Redesigning a nanobody against a HicB family antitoxin

The target is a type II toxin-antitoxin system HicB family antitoxin from Vagococcus fluvialis, or possibly one domain of it: MELVEYVAVFQELNDQFYVFFPDLPGVETFGNSLVASKEEAEKILQDSIIDTSNIPVATNIGRFEELYPKDILSLVQAKI

The starting binder is a 126-residue nanobody: QVQLVESGGGLVQAGGSLRLSCAASGRTISTYIVGWFRQAPGKEREIVGAILPNSDLAYYADSVRGRVTISRDYAQNTVYLQMNSLKPEDTAVYYCAAAEDWVFREIPKPELYDYWGQGTQVTVSS

Predicted structure:
Amino acid sequence: MELVEYVAVFQELNDQFYVFFPDLPGVETFGNSLVASKEEAEKILQDSIIDTSNIPVATNIGRFEELYPKDILSLVQAKI
Amino acid sequence: QVQLVESGGGLVQAGGSLRLSCAASGRTISTYIVGWFRQAPGKEREIVGAILPNSDLAYYADSVRGRVTISRDYAQNTVYLQMNSLKPEDTAVYYCAAAEDWVFREIPKPELYDYWGQGTQVTVSS
Repeated sequence: MELVEYVAVFQELNDQFYVFFPDLPGVETFGNSLVASKEEAEKILQDSIIDTSNIPVATNIGRFEELYPKDILSLVQAKI
Repeated sequence: QVQLVESGGGLVQAGGSLRLSCAASGRTISTYIVGWFRQAPGKEREIVGAILPNSDLAYYADSVRGRVTISRDYAQNTVYLQMNSLKPEDTAVYYCAAAEDWVFREIPKPELYDYWGQGTQVTVSS
């Protein structure tokens, strides 16, 4: 089993979490809790990987810590 | 450049439903965040919710969450606000607003939005 890993950014507003993957434009979702939003992030990332021959390069999390210093960051895995 | 026109307001009984429309002209609105705001007499304009660009994802204020849905009709260049289980407290003038540049945490702030409609009155009787 081969895995890929991308950083997800979680932004909270009134108990709603907007989640997006900076390396994967348009791959985004919402969750009604941090736990739910992590589950949605895993699902949407897995669903976004259809063609394994053209997978974007993943950026190191430290880079996104600089860009999103107030946001929750998490590494999210998908199977390829 | 972008002009927004709200419609669908009116008088409705408590517990009823109403759908508001925000029709856009000048440019396609699908690439804009579109927010719905409301202003009751003597109160400040407050967010109801906002729908993200090119998306079905929407943020909803706590006061309406579970009772409203925002959607896009790409062919009609229109955004809808479906309101259910209406309460007298929902009585207000409702506005749609749009912006190209947005930051998620700023969605509730009217200052984010560059374009505004004229408003449509919603009155919920008890």

The site is mostly strand surface, where the target's L13, Y18 and F30 offer nonpolar packing among the polar Q11, Q16, E28 and T29. Target loops add N14, K70 and D71. The binder meets this site with L52, L57 and Y59 from its CDR2 loop, W102, F104, R105 and P108 from CDR3, and Y60 and R65 from the framework. Numbering runs sequentially along each chain and follows no antibody scheme.

All structures and changes in binding here are predicted, not measured. Each design makes replacements in the current lead, the best binder so far, and is compared with it.

The first design, L to H at position 57, probably improves binding. The leucine lies against the target's E28, T29 and F30, while histidine keeps only T29 and F30. A flat, partly polar ring may suit this mix of polar and aromatic neighbours better, though the contacts alone do not explain the gain. This design becomes the current lead.

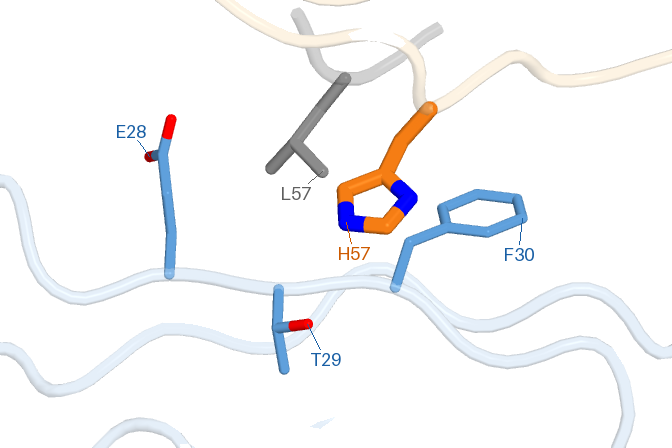
L to H at position 57, with the old side chain in gray, the new in orange, and target residues E28, T29 and F30 in blue. Here and below, any dashes link polar atoms that lie close in one sampled model; the text goes by what most predictions agree on, which may be fewer bonds.

For binding to the target, L to Q at position 52 is predicted to be very harmful. The leucine rests on the target's Y18, whereas the glutamine variant cannot be placed reliably on the target at all. A polar amide may be a poor substitute for hydrocarbon beside that ring, but there are no dependable contacts to check this against. L52 stays.

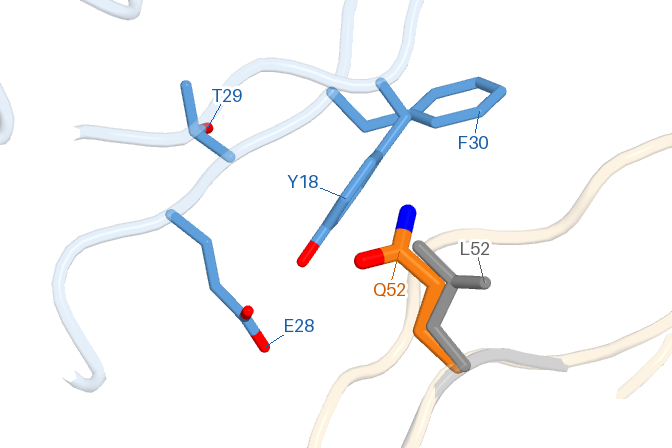
L to Q at position 52, with the variant laid onto the earlier design's pose beside target residues Y18, E28, T29 and F30.

What Y to L at position 59 and R to M at position 105 together produce is much weaker predicted binding. Leucine keeps the tyrosine's contact with the target's Q16 but loses L13. Methionine settles on the target's Q11 and L13, giving up arginine's hydrogen bond to the K70 backbone and its salt bridge with D71. The binder's L52 and I107 also lose their packing. Either replacement could be responsible, and neither is kept.

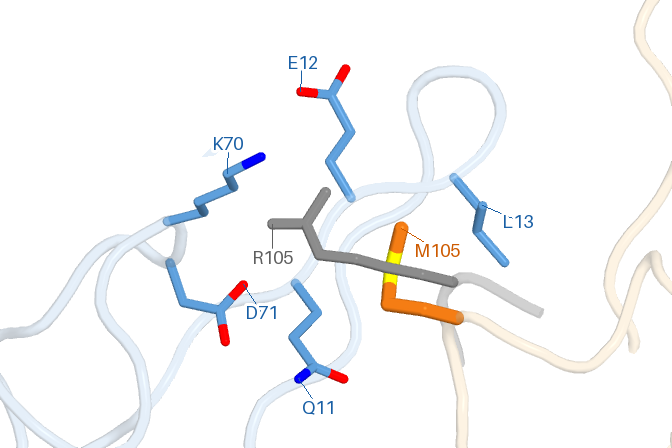
R to M at position 105, with target residues Q11, L13, K70 and D71.

Once F to Y at position 104 is made, the binder is expected to grip more loosely than the current lead does. Phenylalanine nestles among the target's Q11, E12, L13, Y18 and F30. Tyrosine gains a backbone hydrogen bond to Q11 but leaves E12 and F30, and the binder's R65 and R105 lose their hydrogen bonds to the target backbone. Making room for the hydroxyl seems to shift the fit, and F104 remains.

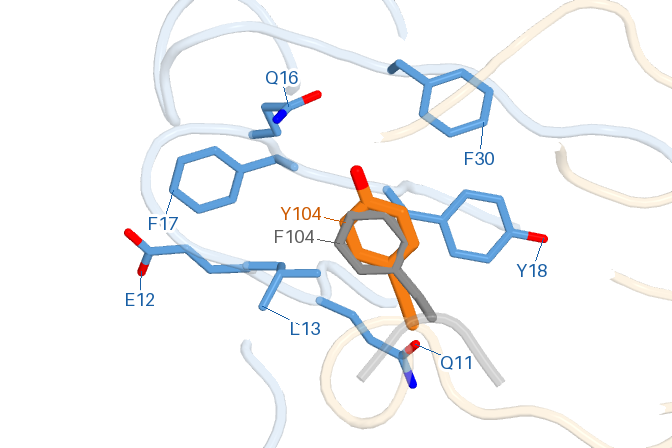
F to Y at position 104, among target residues Q11, E12, L13, Y18 and F30.

Combining H to L at position 57 with A to M at position 99 probably impairs binding. The restored leucine again reaches the target's E28 as well as T29 and F30, while position 99 makes no lasting contact with either side chain. This agrees with a preference for histidine at 57, although methionine could be acting indirectly through the shape of CDR3. Both replacements are dropped.

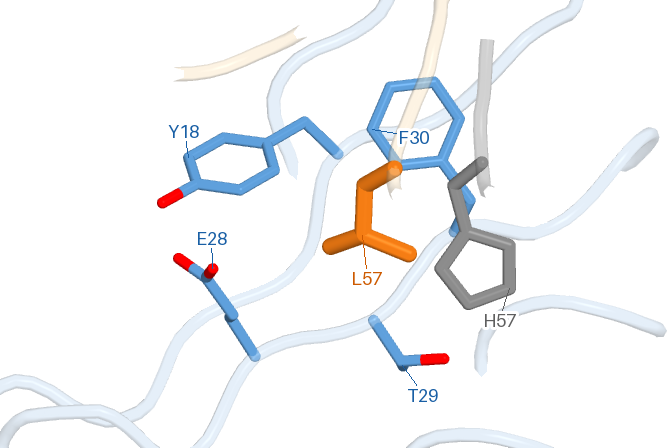
H to L at position 57, beside target residues E28, T29 and F30.

For predicted binding, A to L at position 58 is very harmful. Alanine only grazes the target's Q16 and F30, and leucine grazes Q16 alone. The clearer losses come elsewhere: the binder's R105 loses its hydrogen bond to the target's K70, and the binder's I107 leaves L13. Extra bulk may alter how CDR2 sits and so tilt the whole binder. The current lead stands.

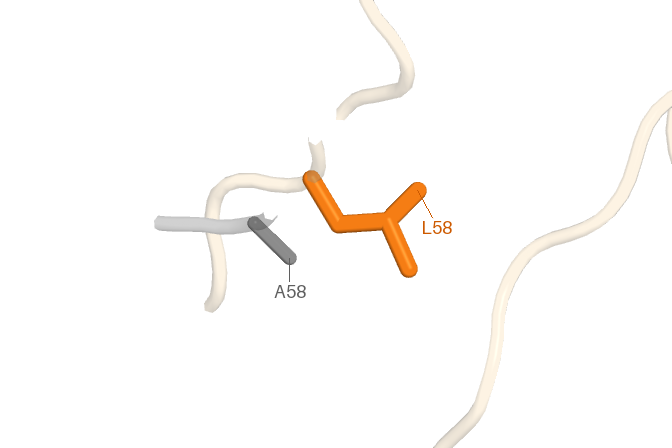
A to L at position 58, with no target residue close enough to be drawn.

What A to F at position 58 produces is weaker modelled binding. The ring merely brushes the target's Q16. As with leucine, the binder's F104 gains a backbone hydrogen bond to the target's Q11, but here the bonds to the backbones of both N14 and K70 disappear. Phenylalanine costs less than the smaller leucine, so volume cannot be the whole explanation. Alanine is retained.

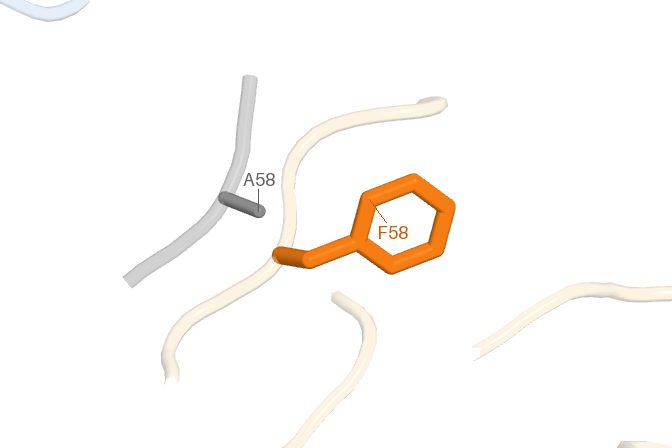
A to F at position 58, where no target residue lies near enough to show.

Once Y to W at position 59 is made, the binder is predicted to hold the target more tightly than the current lead does. Tyrosine lies against the target's L13 and Q16. Tryptophan keeps both, extends to N14 and F30, and forms a hydrogen bond to the L13 backbone. Its broad indole ring offers nonpolar surface and an NH donor together, which plausibly suits a place where greasy side chains adjoin exposed backbone. The current lead now carries H57 and W59.

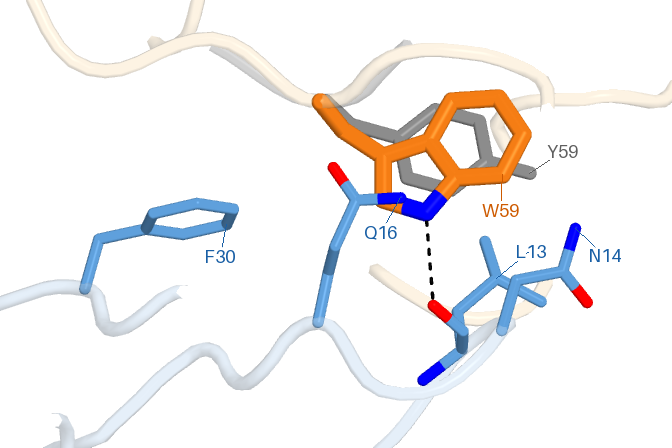
Y to W at position 59, with target residues L13, N14, Q16 and F30.

The next design, R to W at position 105, probably impairs binding. Arginine bonds to the target's K70 backbone and pairs with the negative charge of D71, whereas tryptophan simply leans on Q11. The binder's W59 also slips off the target's F30. Added ring surface apparently does not repay the lost polar link to this target loop, and the design is set aside.

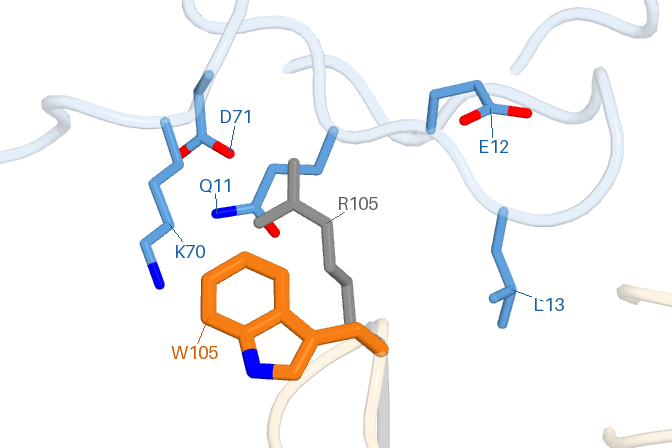
R to W at position 105, near target residues Q11, K70 and D71.

For binding to the target, F to Q at position 104 is computed to be severely harmful. In the current lead, the phenylalanine touches the target's Q11, E12, L13, Q16, Y18 and F30. With glutamine, no trustworthy arrangement of the complex emerges. The likely reading is that the ring anchors the interface in a way a flexible polar chain cannot, and F104 is kept.

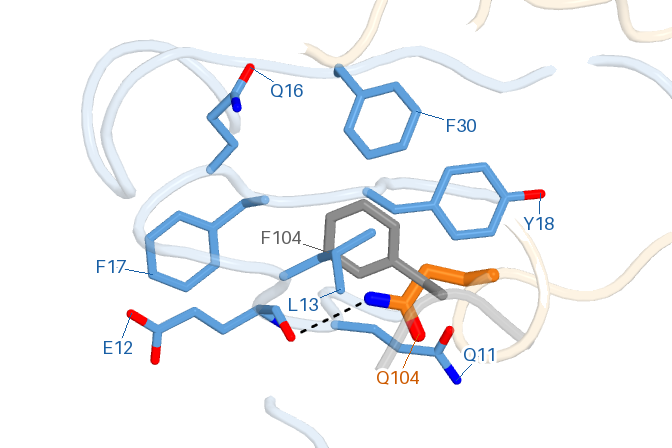
F to Q at position 104, with target residues Q11, L13, Y18 and F30.

What L to G at position 52 produces is far weaker predicted binding. Removing the side chain ends its packing against the target's Y18 and leaves only a faint touch on F30. The binder's R65 and R105 lose their hydrogen bonds to the target backbone too. Glycine may both leave a gap and make CDR2 more flexible. The replacement is discarded.

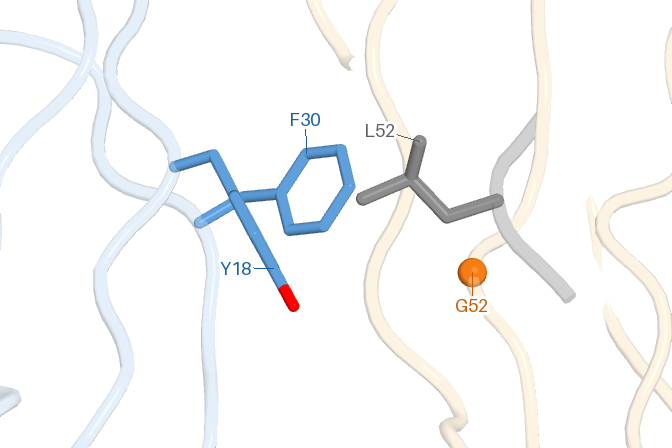
L to G at position 52, beside target residues Y18 and F30.

With L to V at position 52 and A to L at position 58 both made, the binder is expected to grip far more loosely than the current lead. The shorter valine meets the target's F30 instead of Y18, L58 hardly reaches the target, and the binder's W59 loses F30. Because L58 alone is very damaging in an earlier design, this result says little about valine itself. Neither goes forward.

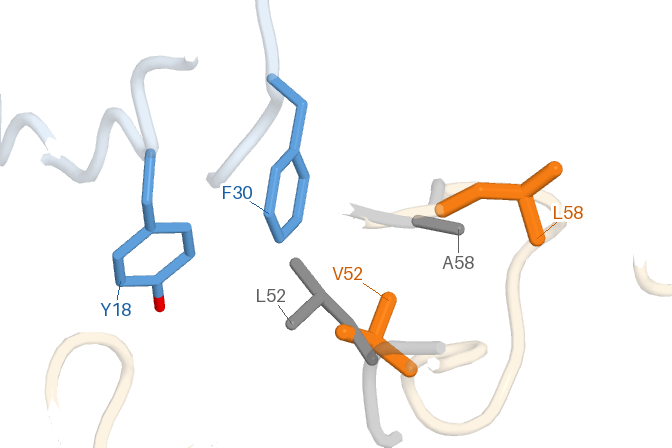
L to V at position 52 and A to L at position 58, with target residues Y18 and F30.

Pairing T to D at position 31 with H to L at position 57 probably weakens binding. Position 31, in CDR1, has no stable target contact before or after. Leucine regains the target's E28, and the binder's S55 forms a hydrogen bond to it, but the binder's W59 and R65 lose their bonds to the backbone at L13 and N14. Leucine at 57 again accompanies a loss, though the added charge at 31 may contribute. The current lead is unchanged.

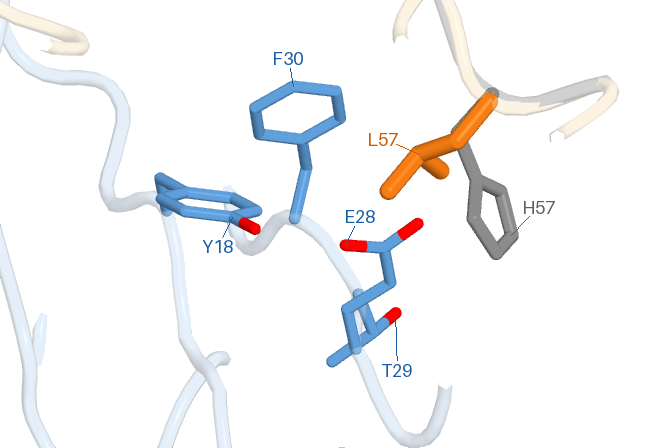
H to L at position 57, with the old binder laid onto the new pose beside target residues E28, T29 and F30.

For modelled binding, W to M at position 102 is harmful. Tryptophan lies against the target's Y18, while methionine finds no consistent partner. The binder's L52 picks up the target's F30, but its F104 loses Q16 and its I107 loses L13. A broad, rigid ring seems to cover Y18 better than a slim chain, so W102 stays.

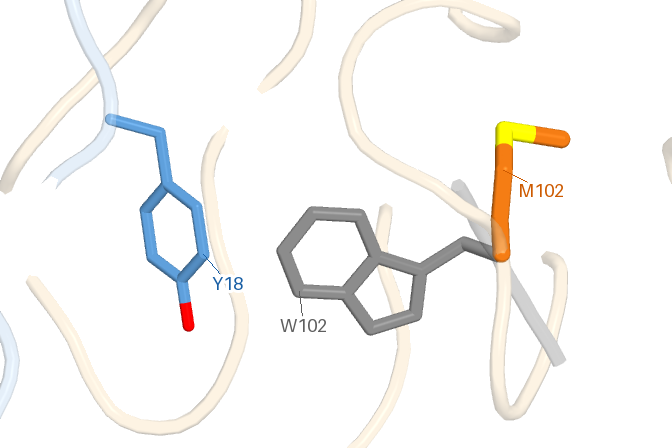
W to M at position 102, next to target residue Y18.

What R to Y at position 105 and P to Q at position 108 jointly produce is tighter predicted binding. Tyrosine gives up arginine's salt bridge and its contacts with the target's K70, but it packs against Q11 and D71 and forms a hydrogen bond to D71. Glutamine only skims the target's L13, on which proline rested. Tyrosine may help by combining packing with a polar bond, or removing proline may relax CDR3, and the effects cannot be separated. Both replacements join the current lead.

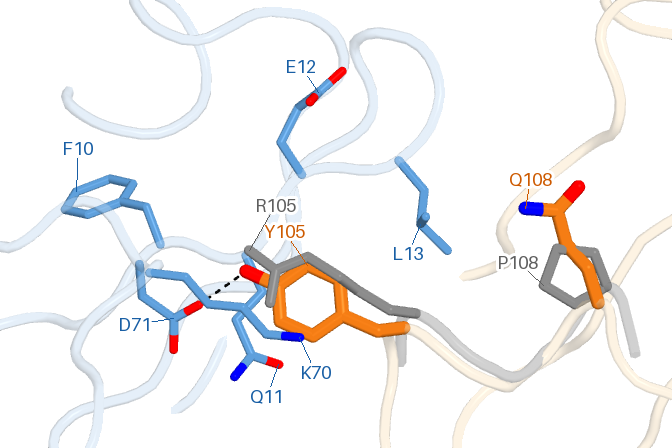
R to Y at position 105 and P to Q at position 108, with target residues Q11, L13, K70 and D71.

Once L to F at position 52 is made, the binder is expected to grip about as tightly as the current lead does. The side chain switches from the target's Y18 to F30, while the binder's W59 and F104 both lose F30. Packing appears to be redistributed with no net gain, which suggests that another large nonpolar residue can serve here. The current lead keeps leucine.

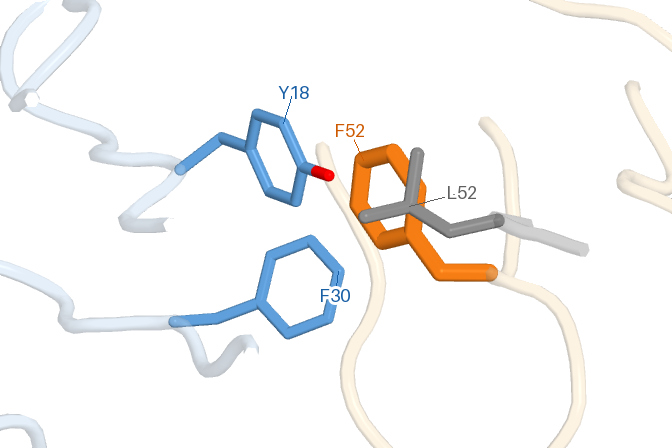
L to F at position 52, near target residues Y18 and F30.

The replacement F to I at position 104 probably impairs binding greatly. Isoleucine still meets the target's Q11, L13, Y18 and F30, losing only E12. Elsewhere, the binder's D62 leaves the target's N14, and Y105 stops packing against D71. These modest changes hardly account for so large a drop, but a branched chain may touch the same neighbours without fitting them as a flat ring does. Phenylalanine remains.

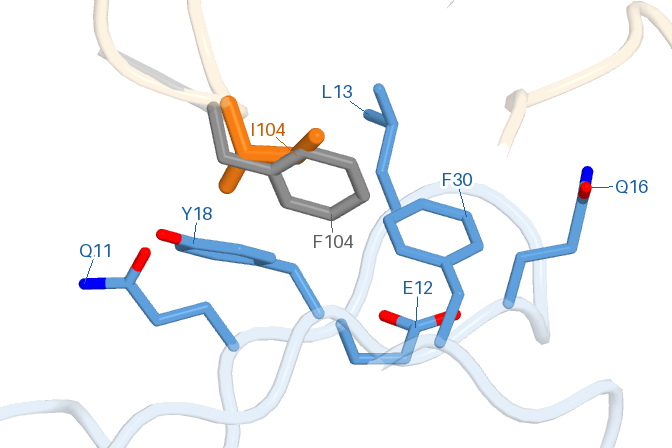
F to I at position 104, among target residues Q11, E12, L13, Y18 and F30.

For binding to the target, Y to K at position 105 is predicted to be harmful. Lysine stays against the target's Q11 and forms a salt bridge with D71, in place of tyrosine's packing and hydrogen bond there. A charge pair on a flexible chain may be worth less than a ring that both covers and bonds to the aspartate. This single replacement supports a role for tyrosine itself, which is kept.

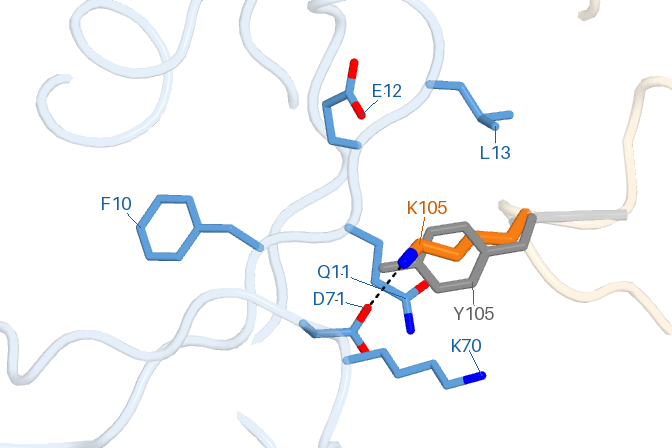
Y to K at position 105, with target residues Q11, K70 and D71.

What A to T at position 58 produces is much weaker computed binding. Threonine loses even alanine's light touch on the target's Q16 and F30. The binder's N54 and S55 gain hydrogen bonds to the target's G26 backbone and E28, but W59 loses its bond to L13 and its packing on N14 and F30. The branched side chain may reposition CDR2 at tryptophan's expense, and it is not adopted.

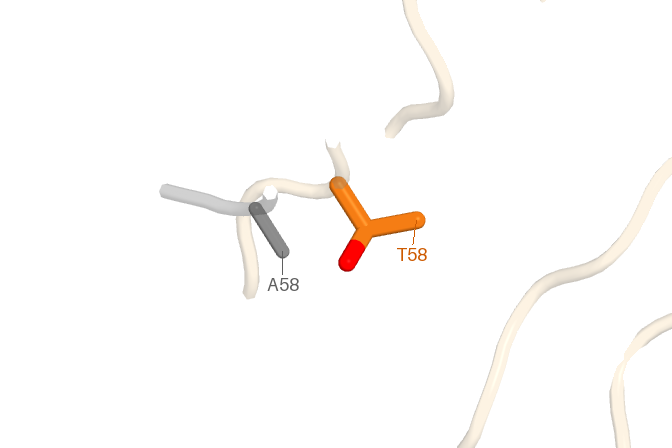
A to T at position 58, with no target residue within drawing range.

The best design overall carries L to H at position 57, Y to W at position 59, R to Y at position 105 and P to Q at position 108. It is predicted to bind far better than the starting nanobody, and its interface is modelled with confidence.

Its sequence is: QVQLVESGGGLVQAGGSLRLSCAASGRTISTYIVGWFRQAPGKEREIVGAILPNSDHAWYADSVRGRVTISRDYAQNTVYLQMNSLKPEDTAVYYCAAAEDWVFYEIQKPELYDYWGQGTQVTVSS

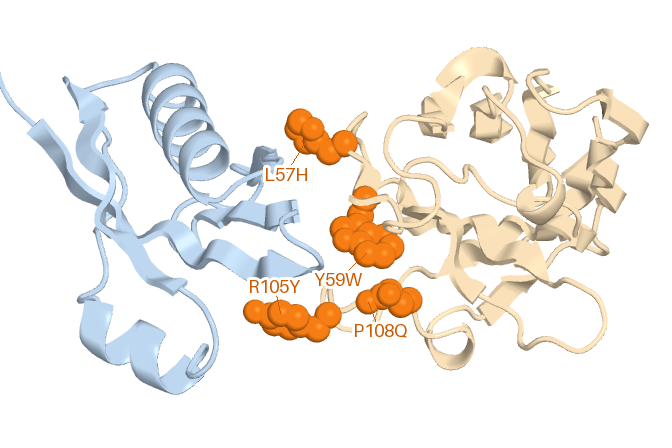
The whole final complex, with the target in pale blue, the binder in pale orange, and side chains that differ from the start as orange spheres.

The predictions favor a binder that covers the target's L13, Y18 and F30 with large, mostly aromatic side chains. On the binder, that means phenylalanine at 104 in the centre, tryptophan at 59 to pack and bond to the target backbone, tryptophan at 102 against Y18, and leucine or phenylalanine at 52. Toward the edges they favor polar rings: histidine at 57 beside the target's T29 and F30, and tyrosine at 105, accompanied by glutamine at 108, to engage the target's Q11 and D71. The framework's Y60 and R65 complete the interface with hydrogen bonds to the target's Q16 and N14.

The predictions argue against tyrosine, isoleucine or glutamine at 104, glycine or glutamine at 52, methionine at 102, and side chains at 105 that abandon the target's D71. They also favor leaving alanine at 58, where every larger residue tried lowers predicted binding even though the position scarcely meets the target.